# Side-chain swaps in a minibinder against a Corynebacterium lipoprotein

The target was an LppP/LprE family lipoprotein from Corynebacterium marinum.

Target sequence: MRQVPSLEPPGEGWEFHGQSNYDPCADLSYALVWVTGSTHPLKQNQLIPFHRGEYLGVGLLEPQSMYVADADADSVRTRVIDFEAMERDEAPSAAAELYRSDLIFRWNGERVETAGKIPRQPVAGSILY

Starting binder: MSASELLEALRQFDLEELRQDARIVSAFLQRMRDNGGADAARKSRRNPRIRRAFNRLLREGAEYQRLLRALQ

The predicted pose of the binder on its target:
Amino acid sequence: MRQVPSLEPPGEGWEFHGQSNYDPCADLSYALVWVTGSTHPLKQNQLIPFHRGEYLGVGLLEPQSMYVADADADSVRTRVIDFEAMERDEAPSAAAELYRSDLIFRWNGERVETAGKIPRQPVAGSILY
Amino acid sequence: MSASELLEALRQFDLEELRQDARIVSAFLQRMRDNGGADAARKSRRNPRIRRAFNRLLREGAEYQRLLRALQ
Repeated sequence: MRQVPSLEPPGEGWEFHGQSNYDPCADLSYALVWVTGSTHPLKQNQLIPFHRGEYLGVGLLEPQSMYVADADADSVRTRVIDFEAMERDEAPSAAAELYRSDLIFRWNGERVETAGKIPRQPVAGSILY
Repeated sequence: MSASELLEALRQFDLEELRQDARIVSAFLQRMRDNGGADAARKSRRNPRIRRAFNRLLREGAEYQRLLRALQ
């Protein structure tokens, strides 16, 4: 039996490609997913955070073009392309690596906090729920 | 949307179903961690229960989280 994942949610589907450091003993671990069916010129991702193995919701309000550069037992450091700055500068997609910056997710003892710019969000350092 | 409308929308979420989806995803990730994860992408796409759980967490979990933020 075959499912058609890209047709089920309106406009968007999601695929897991194996990127995760899931650990039920860690204060923070993650799974990274790819958004499919998007017309965005750069591959986009969503992050699924876990606290000691428990799902916390999604890590981002909007999917971002990013990769995980580093992770330990209580933090995940991502490198996010600032697509807003690219659009403003009329930069080609080949220049995307010039627009990367850190976005760090960290367990603060109570919830996941973010540090760094999240493109198309009004306030840097938004706190996850 | 008013606070009472937000609370009603939140009450309509099936949190037990969302928790079950989260358990399916975390159990899969645990098995991948235990087994080295070489075929994880293919297994998740070929298993409709796992794939549905990922998709529901990403869709329904995000909406639940957005509603909670709107109450603040």

All structures and effects on binding were computational predictions, not measurements.

## Design 1: Arg51Ile + Phe54Trp

Arg51Ile + Phe54Trp underperformed the starting binder in silico. Phe54, in binder helix 4, had rested against target Phe16, Val33 and Ile48. Tryptophan lost Ile48 and the binder shifted, suggesting that the larger ring fitted this hydrophobic patch poorly. Position 51 had no stable contact in either form.

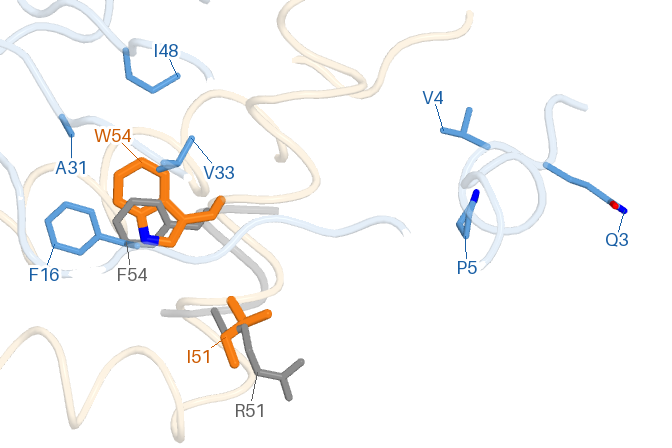
Phe54Trp and Arg51Ile with target Phe16, Val33 and Ile48; old side chains are gray, new ones orange and target residues blue. Here and below, any dashes link polar atoms that lie close in one sampled model; the text follows the consensus of the predictions, so the two can differ.

## Design 2: Glu17Ala + Ala62Thr

Glu17Ala + Ala62Thr ranked higher and became the running best. Position 17, in helix 2, formed no lasting contact before or after. In helix 4, Ala62 had leaned on target Val58, whereas threonine only grazed Gln46, Val58 and Leu61. These contacts did not explain the gain.

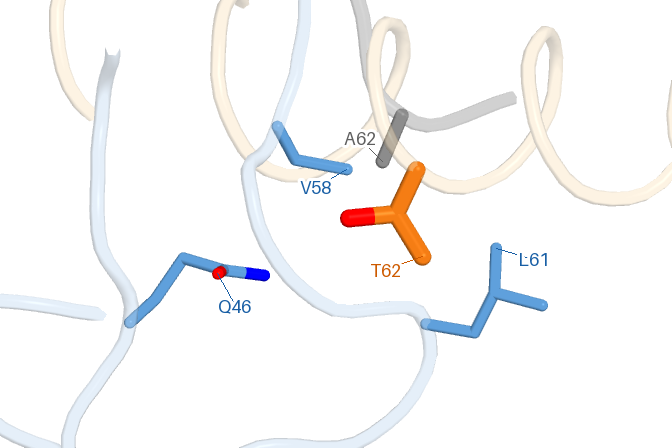
Ala62Thr beside target Gln46, Val58 and Leu61.

## Design 3: Leu18Ala + Phe54His

The predicted effect of Leu18Ala + Phe54His was strongly negative. No reliable bound arrangement emerged. Leu18, in helix 2, had touched target Tyr55, and Phe54 had covered its hydrophobic patch. Shortening one and making the other polar probably weakened both contacts.

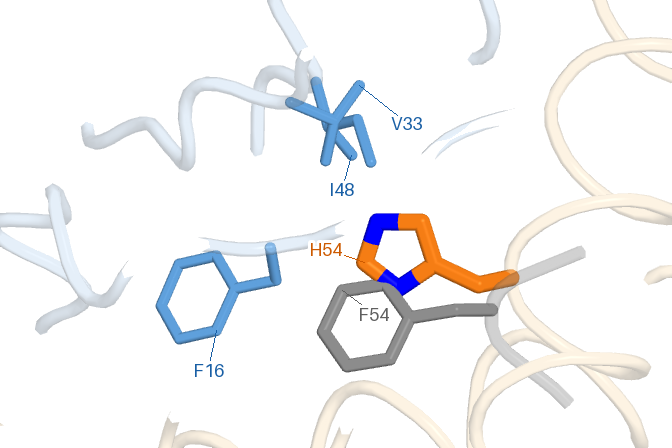
Phe54His with target Phe16, Val33 and Ile48.

## Design 4: Phe28Ile + Leu29Val + Phe54Tyr

Phe28Ile + Leu29Val + Phe54Tyr ranked far below the running best. The binder could not be placed with confidence. All three original residues had met target Phe16, and Leu29, in helix 2, also reached Tyr22, Ala31 and Phe50. Reshaping them together plausibly disrupted the hydrophobic center of the interface.

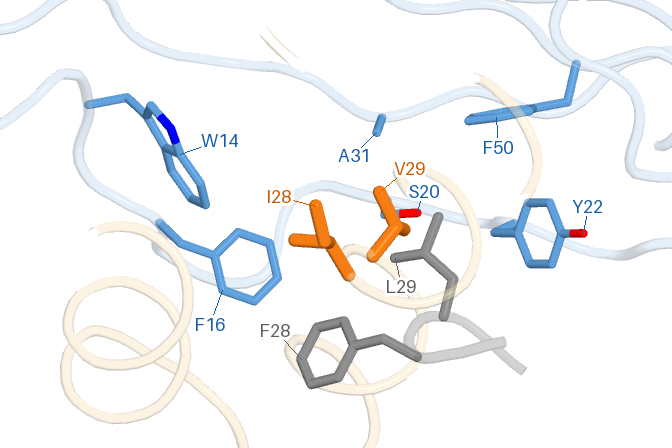
Leu29Val and Phe28Ile near target Phe16, Tyr22, Ala31 and Phe50.

## Design 5: Glu60Asp + Glu63Arg

Glu60Asp + Glu63Arg was superior by the score and was carried forward. Neither helix 4 position held the target steadily before or after, and backbone hydrogen bonds to target Tyr55 and Val58 disappeared. Reduced negative charge may have suited the acidic target, but no contact established this.

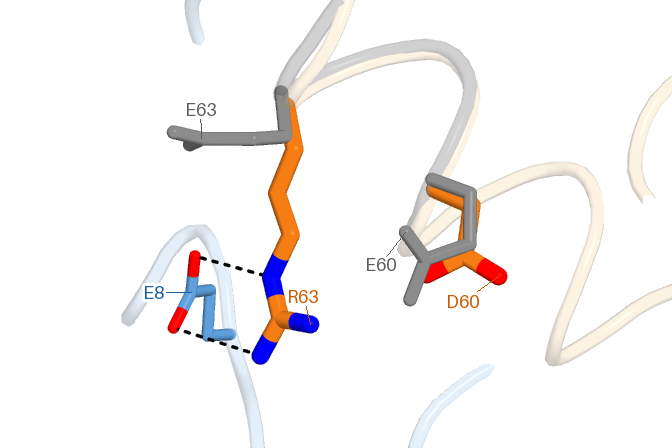
Glu63Arg and Glu60Asp with target Glu8.

## Design 6: Ala22Leu + Arg51Tyr + Phe54Val

Ala22Leu + Arg51Tyr + Phe54Val underperformed by a wide margin. Valine kept target Phe16 but lost Val33 and Ile48, apparently too short to span the patch. Tyr51 gave up the salt bridge that Arg51 made with target Glu12 in the running best. Leu22 merely brushed target Tyr55, where alanine had nestled, and the binder moved.

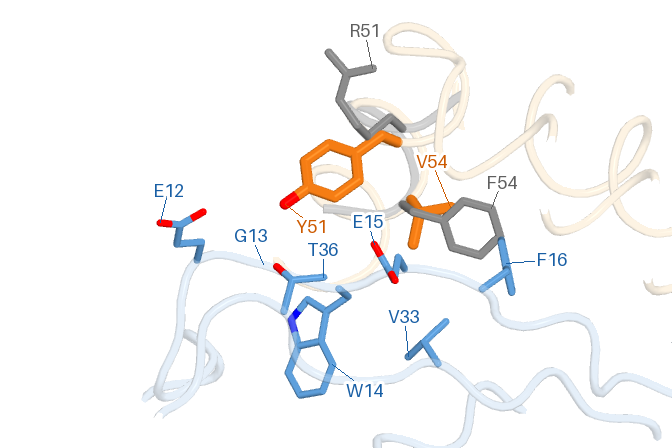
Phe54Val and Arg51Tyr with target Glu12, Trp14, Phe16 and Val33.

## Design 7: Ala17Glu + Thr62Ala + Arg63Glu

Restoring three starting residues through Ala17Glu + Thr62Ala + Arg63Glu had a large negative predicted effect. Ala62 settled back against target Val58, positions 17 and 63 still lacked stable partners, and binder Ser44 left target Phe16. The two returning glutamates fitted the idea that negative charge was unfavorable, although charge was not tested alone.

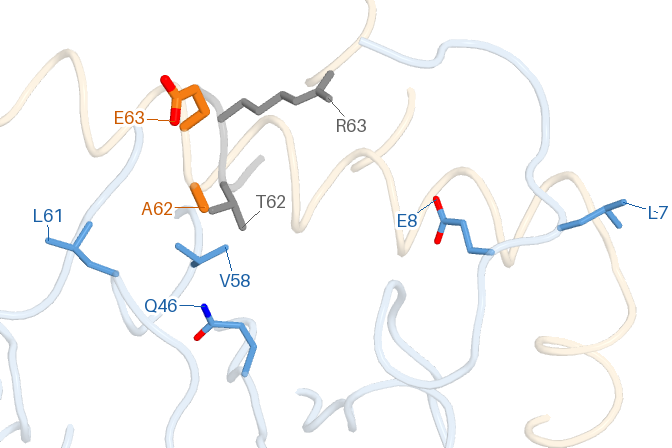
Thr62Ala and Arg63Glu with target Glu8, Gln46, Val58 and Leu61.

## Design 8: Ala41Ser + Ser44Asp + Phe54Tyr

Ala41Ser + Ser44Asp + Phe54Tyr was inferior by the score. In helix 3, positions 41 and 44 lost their respective contacts with target His17 and Phe16. Tyr54 abandoned target Val33 and Ile48 for Trp14 and Glu15, staying on Phe16 and hydrogen bonding to its backbone. The hydroxyl may have drawn the ring away from the hydrophobic surface.

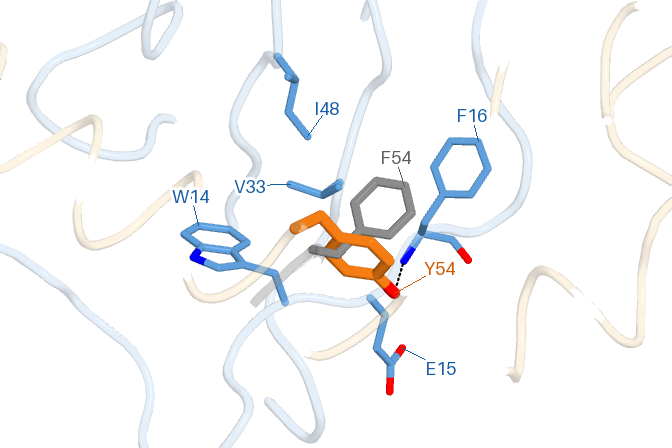
Phe54Tyr among target Trp14, Glu15, Phe16, Val33 and Ile48.

## Design 9: Gly61Tyr + Gln65Ile

Gly61Tyr + Gln65Ile, both in helix 4, ranked much lower. Gly61 had just skimmed target Tyr55 and Val58, while tyrosine pressed against Gly57 and Val58. Ile65 lost glutamine's contact with target Val58 and only grazed Leu61 and Tyr129. The binder shifted, suggesting too little room for a ring at position 61.

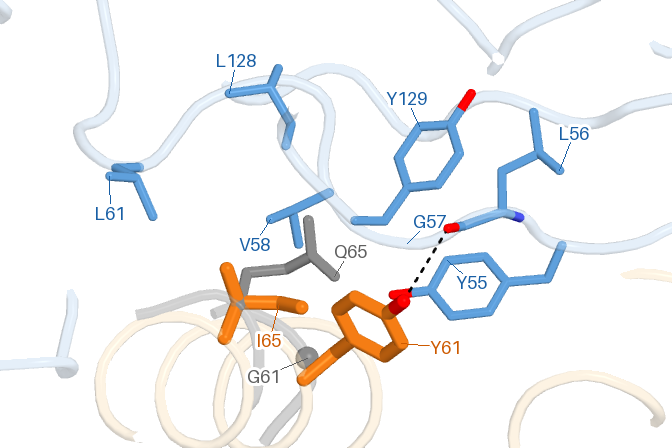
Gln65Ile and Gly61Tyr near target Tyr55, Gly57, Val58, Leu61 and Tyr129.

## Design 10: Ser44His + Leu58Ala

Ser44His + Leu58Ala left the ranking essentially unchanged and was not adopted. Histidine kept serine's contact with target Phe16 and added a hydrogen bond to its backbone. Leu58, in helix 4, had spanned target Trp14, Val33, Gln46 and Ile48; alanine reached only Trp14. New hydrogen bonds, including one from binder Thr62 to target Gln46, may have offset the lost packing.

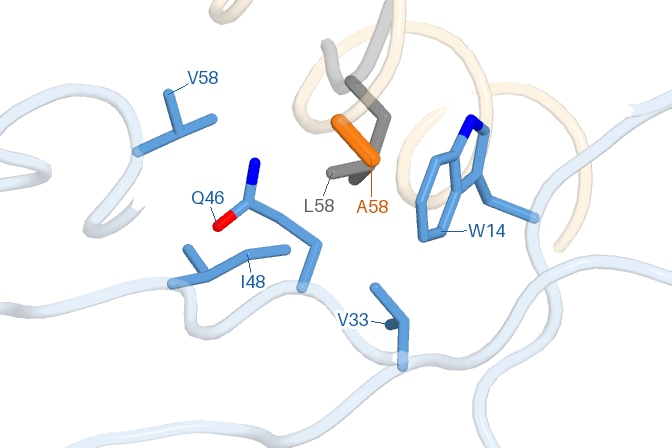
Leu58Ala with target Trp14, Val33, Gln46 and Ile48.

## Design 11: Leu29Phe + Arg33Trp

For Leu29Phe + Arg33Trp, the predicted effect was negative. Phe29 retained all of leucine's partners. Trp33, also in helix 2, lay across target Tyr22, Asp23 and Pro24 but could not reproduce arginine's salt bridge to Asp23. Either the missing charge or the extra bulk could have been responsible.

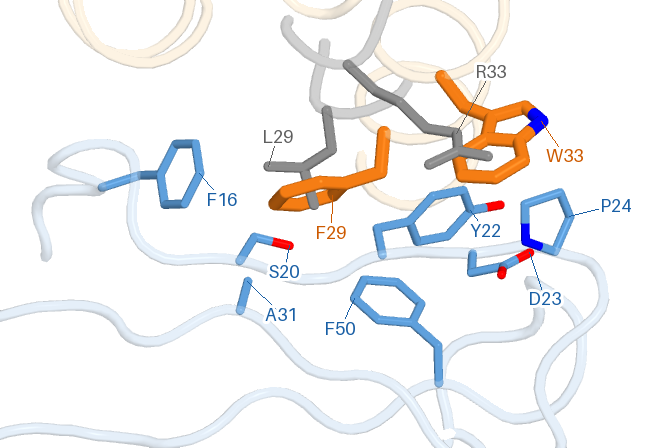
Leu29Phe and Arg33Trp with target Phe16, Tyr22, Asp23, Pro24 and Phe50.

## Design 12: Leu29Ile + Asn55Pro

Leu29Ile + Asn55Pro was markedly inferior to the running best by the score. Isoleucine kept target Phe16, Tyr22 and Phe50 but missed Ala31. Proline still touched target Trp14, yet lost asparagine's hydrogen bonds to the Gly13 and Trp14 backbone. It may also have strained helix 4.

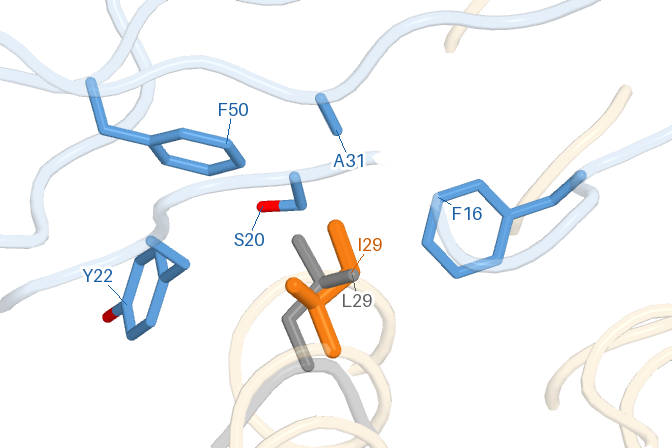
Leu29Ile with target Phe16, Tyr22, Ala31 and Phe50.

## Design 13: Ala41Pro + Gly61Tyr + Arg66Lys

Ala41Pro + Gly61Tyr + Arg66Lys underperformed heavily in silico. Pro41 kept target His17 and added Gly18. Lys66, in helix 4, preserved the salt bridge to target Glu62 but not arginine's hydrogen bond to the Leu61 backbone. Tyr61 met target Tyr55 while binder Gln65 lost target Val58, again consistent with crowding at position 61.

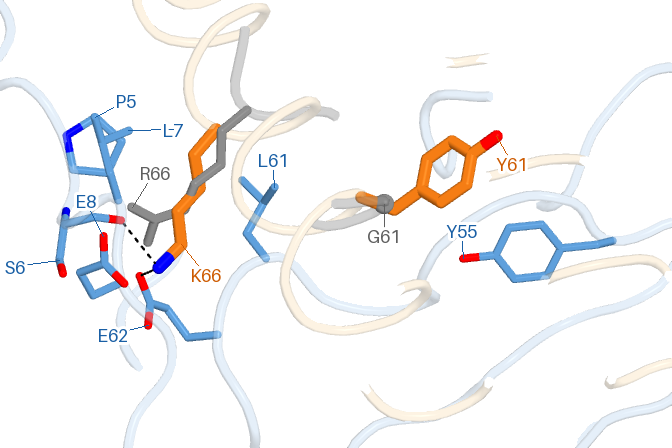
Arg66Lys and Gly61Tyr with target Tyr55, Leu61 and Glu62.

## Design 14: Ser26Met + Ala41His

Ser26Met + Ala41His ranked about level with the running best, which was retained. Methionine, in helix 2, extended serine's contact with target Tyr22 to Phe50, Glu54 and Tyr55. His41 touched target His17 as alanine had. Both sites seemed to accept larger side chains without net benefit.

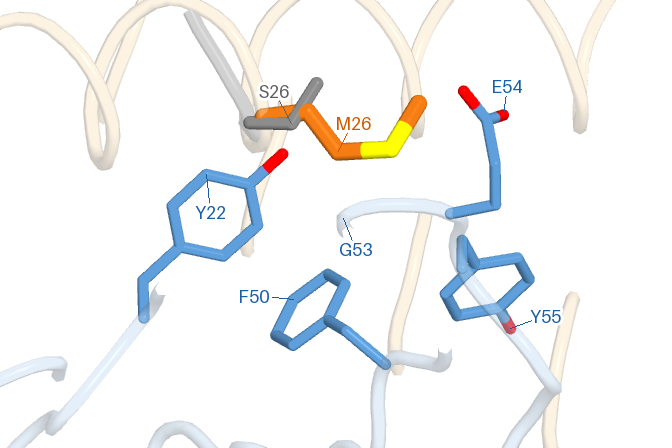
Ser26Met against target Tyr22, Phe50, Glu54 and Tyr55.

## Design 15: Gly37Pro + Ser44His + Arg69His

Gly37Pro + Ser44His + Arg69His outperformed the running best in silico and replaced it. Pro37 met target Gly18, where glycine had lacked a stable contact, and may have stiffened the start of helix 3. His44 added target Glu15 to serine's contact with Phe16. His69, in helix 4, rested on target Leu61 as arginine had. A closer fit along helix 3 was a plausible cause, though no swap was isolated.

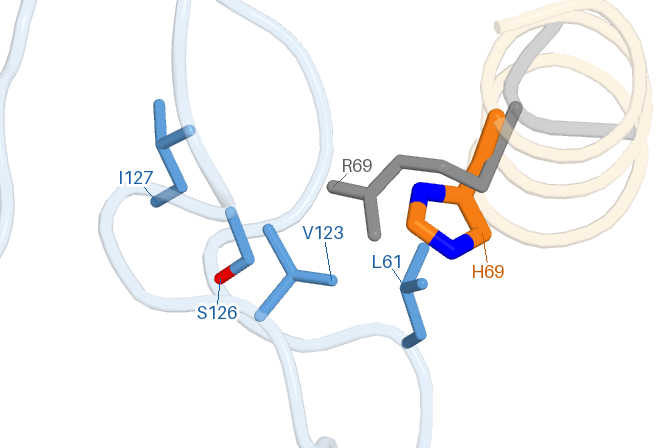
Arg69His beside target Leu61, Val123, Ser126 and Ile127.

## Design 16: Arg33Lys + Leu58Ile

Arg33Lys + Leu58Ile had a roughly neutral predicted effect and was not kept. Lysine only brushed target Tyr22, Asp23 and Pro24, losing the Asp23 salt bridge and a hydrogen bond to the Tyr22 backbone. Ile58 kept target Trp14, Gln46 and Ile48 and traded Val33 for Val58. The salt bridge therefore appeared dispensable in this combination.

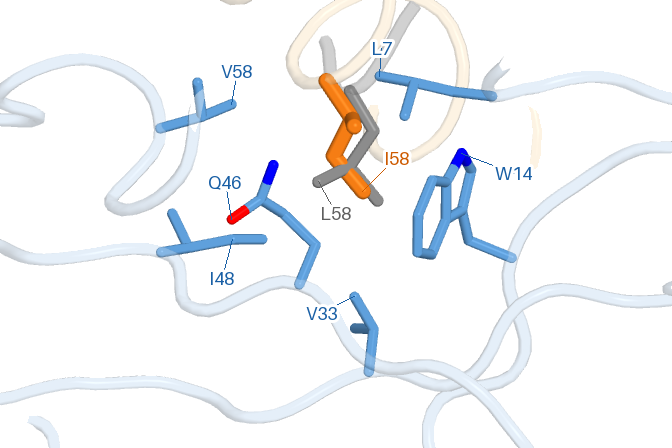
Leu58Ile with target Trp14, Val33, Gln46, Ile48 and Val58.

## Design 17: Ala22Val + Pro37Ala + Pro48Trp

Ala22Val + Pro37Ala + Pro48Trp ranked far lower. Val22 stayed on target Tyr55, Ala37 lost proline's contact with target Gly18, and position 48, in helix 4, had no stable partner either way. These modest changes hardly explained the drop; removing both prolines may have loosened the binder's own structure.

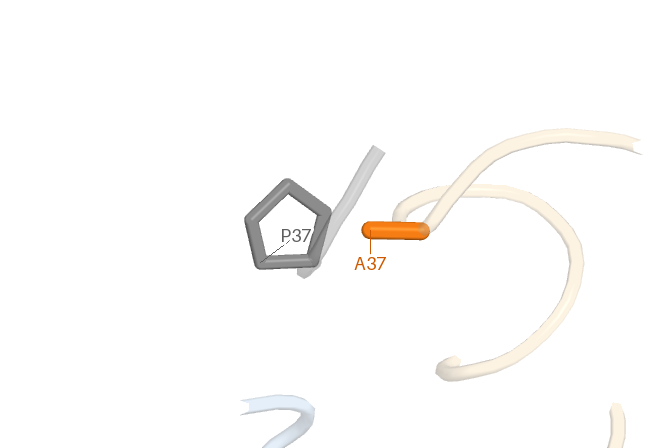
Pro37Ala, with the old binder overlaid on the new pose and no target residue near enough to draw.

## The resulting binder

Design 15 was the overall best, ranking far above the start with a confidently predicted interface. It carried Glu17Ala + Gly37Pro + Ser44His + Glu60Asp + Ala62Thr + Glu63Arg + Arg69His.

Final binder: MSASELLEALRQFDLEALRQDARIVSAFLQRMRDNGPADAARKHRRNPRIRRAFNRLLRDGTRYQRLLHALQ

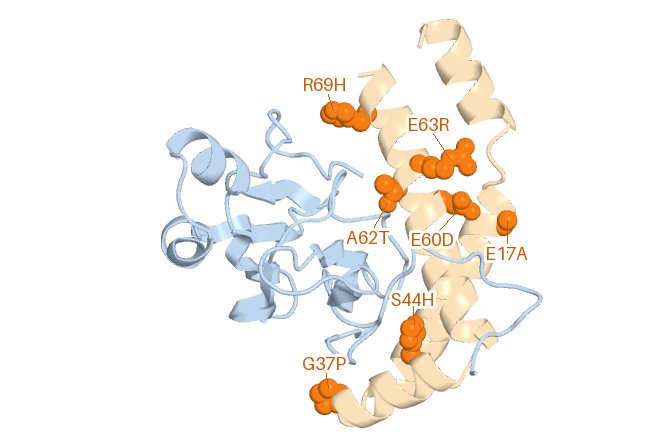
The final complex, with the target pale blue, the binder pale orange and side chains differing from the start as orange spheres.

## What the target favored

The predictions favored a hydrophobic center built from binder Phe28, Leu29 and Phe54 around target Phe16. Leu29 also reached target Tyr22, Ala31 and Phe50, while Phe54 covered Val33 and Ile48. Every design replacing Leu29 or Phe54 ranked lower, though always alongside other swaps. Binder Leu58 extended this surface toward target Trp14 and appeared more tolerant, as did positions 26 and 41.

Around that center, the favored binder used Asn55 to hydrogen bond to the target's Trp14 backbone, and Gln65 and Arg66 to bond to the backbone of target Val58 and Leu61. Binder Arg33 and Arg66 paired with target Asp23 and Glu62, although lysine was tolerated at 33. Pro37 and His44 brought helix 3 against the target loop from Glu15 to Gly18.

The predictions also leaned toward small residues at binder positions 22 and 61, and toward less negative charge, even away from direct contacts. They disfavored designs with a larger, smaller or more polar residue at 54, a branch next to the backbone at 29, proline at 55 or tyrosine at 61.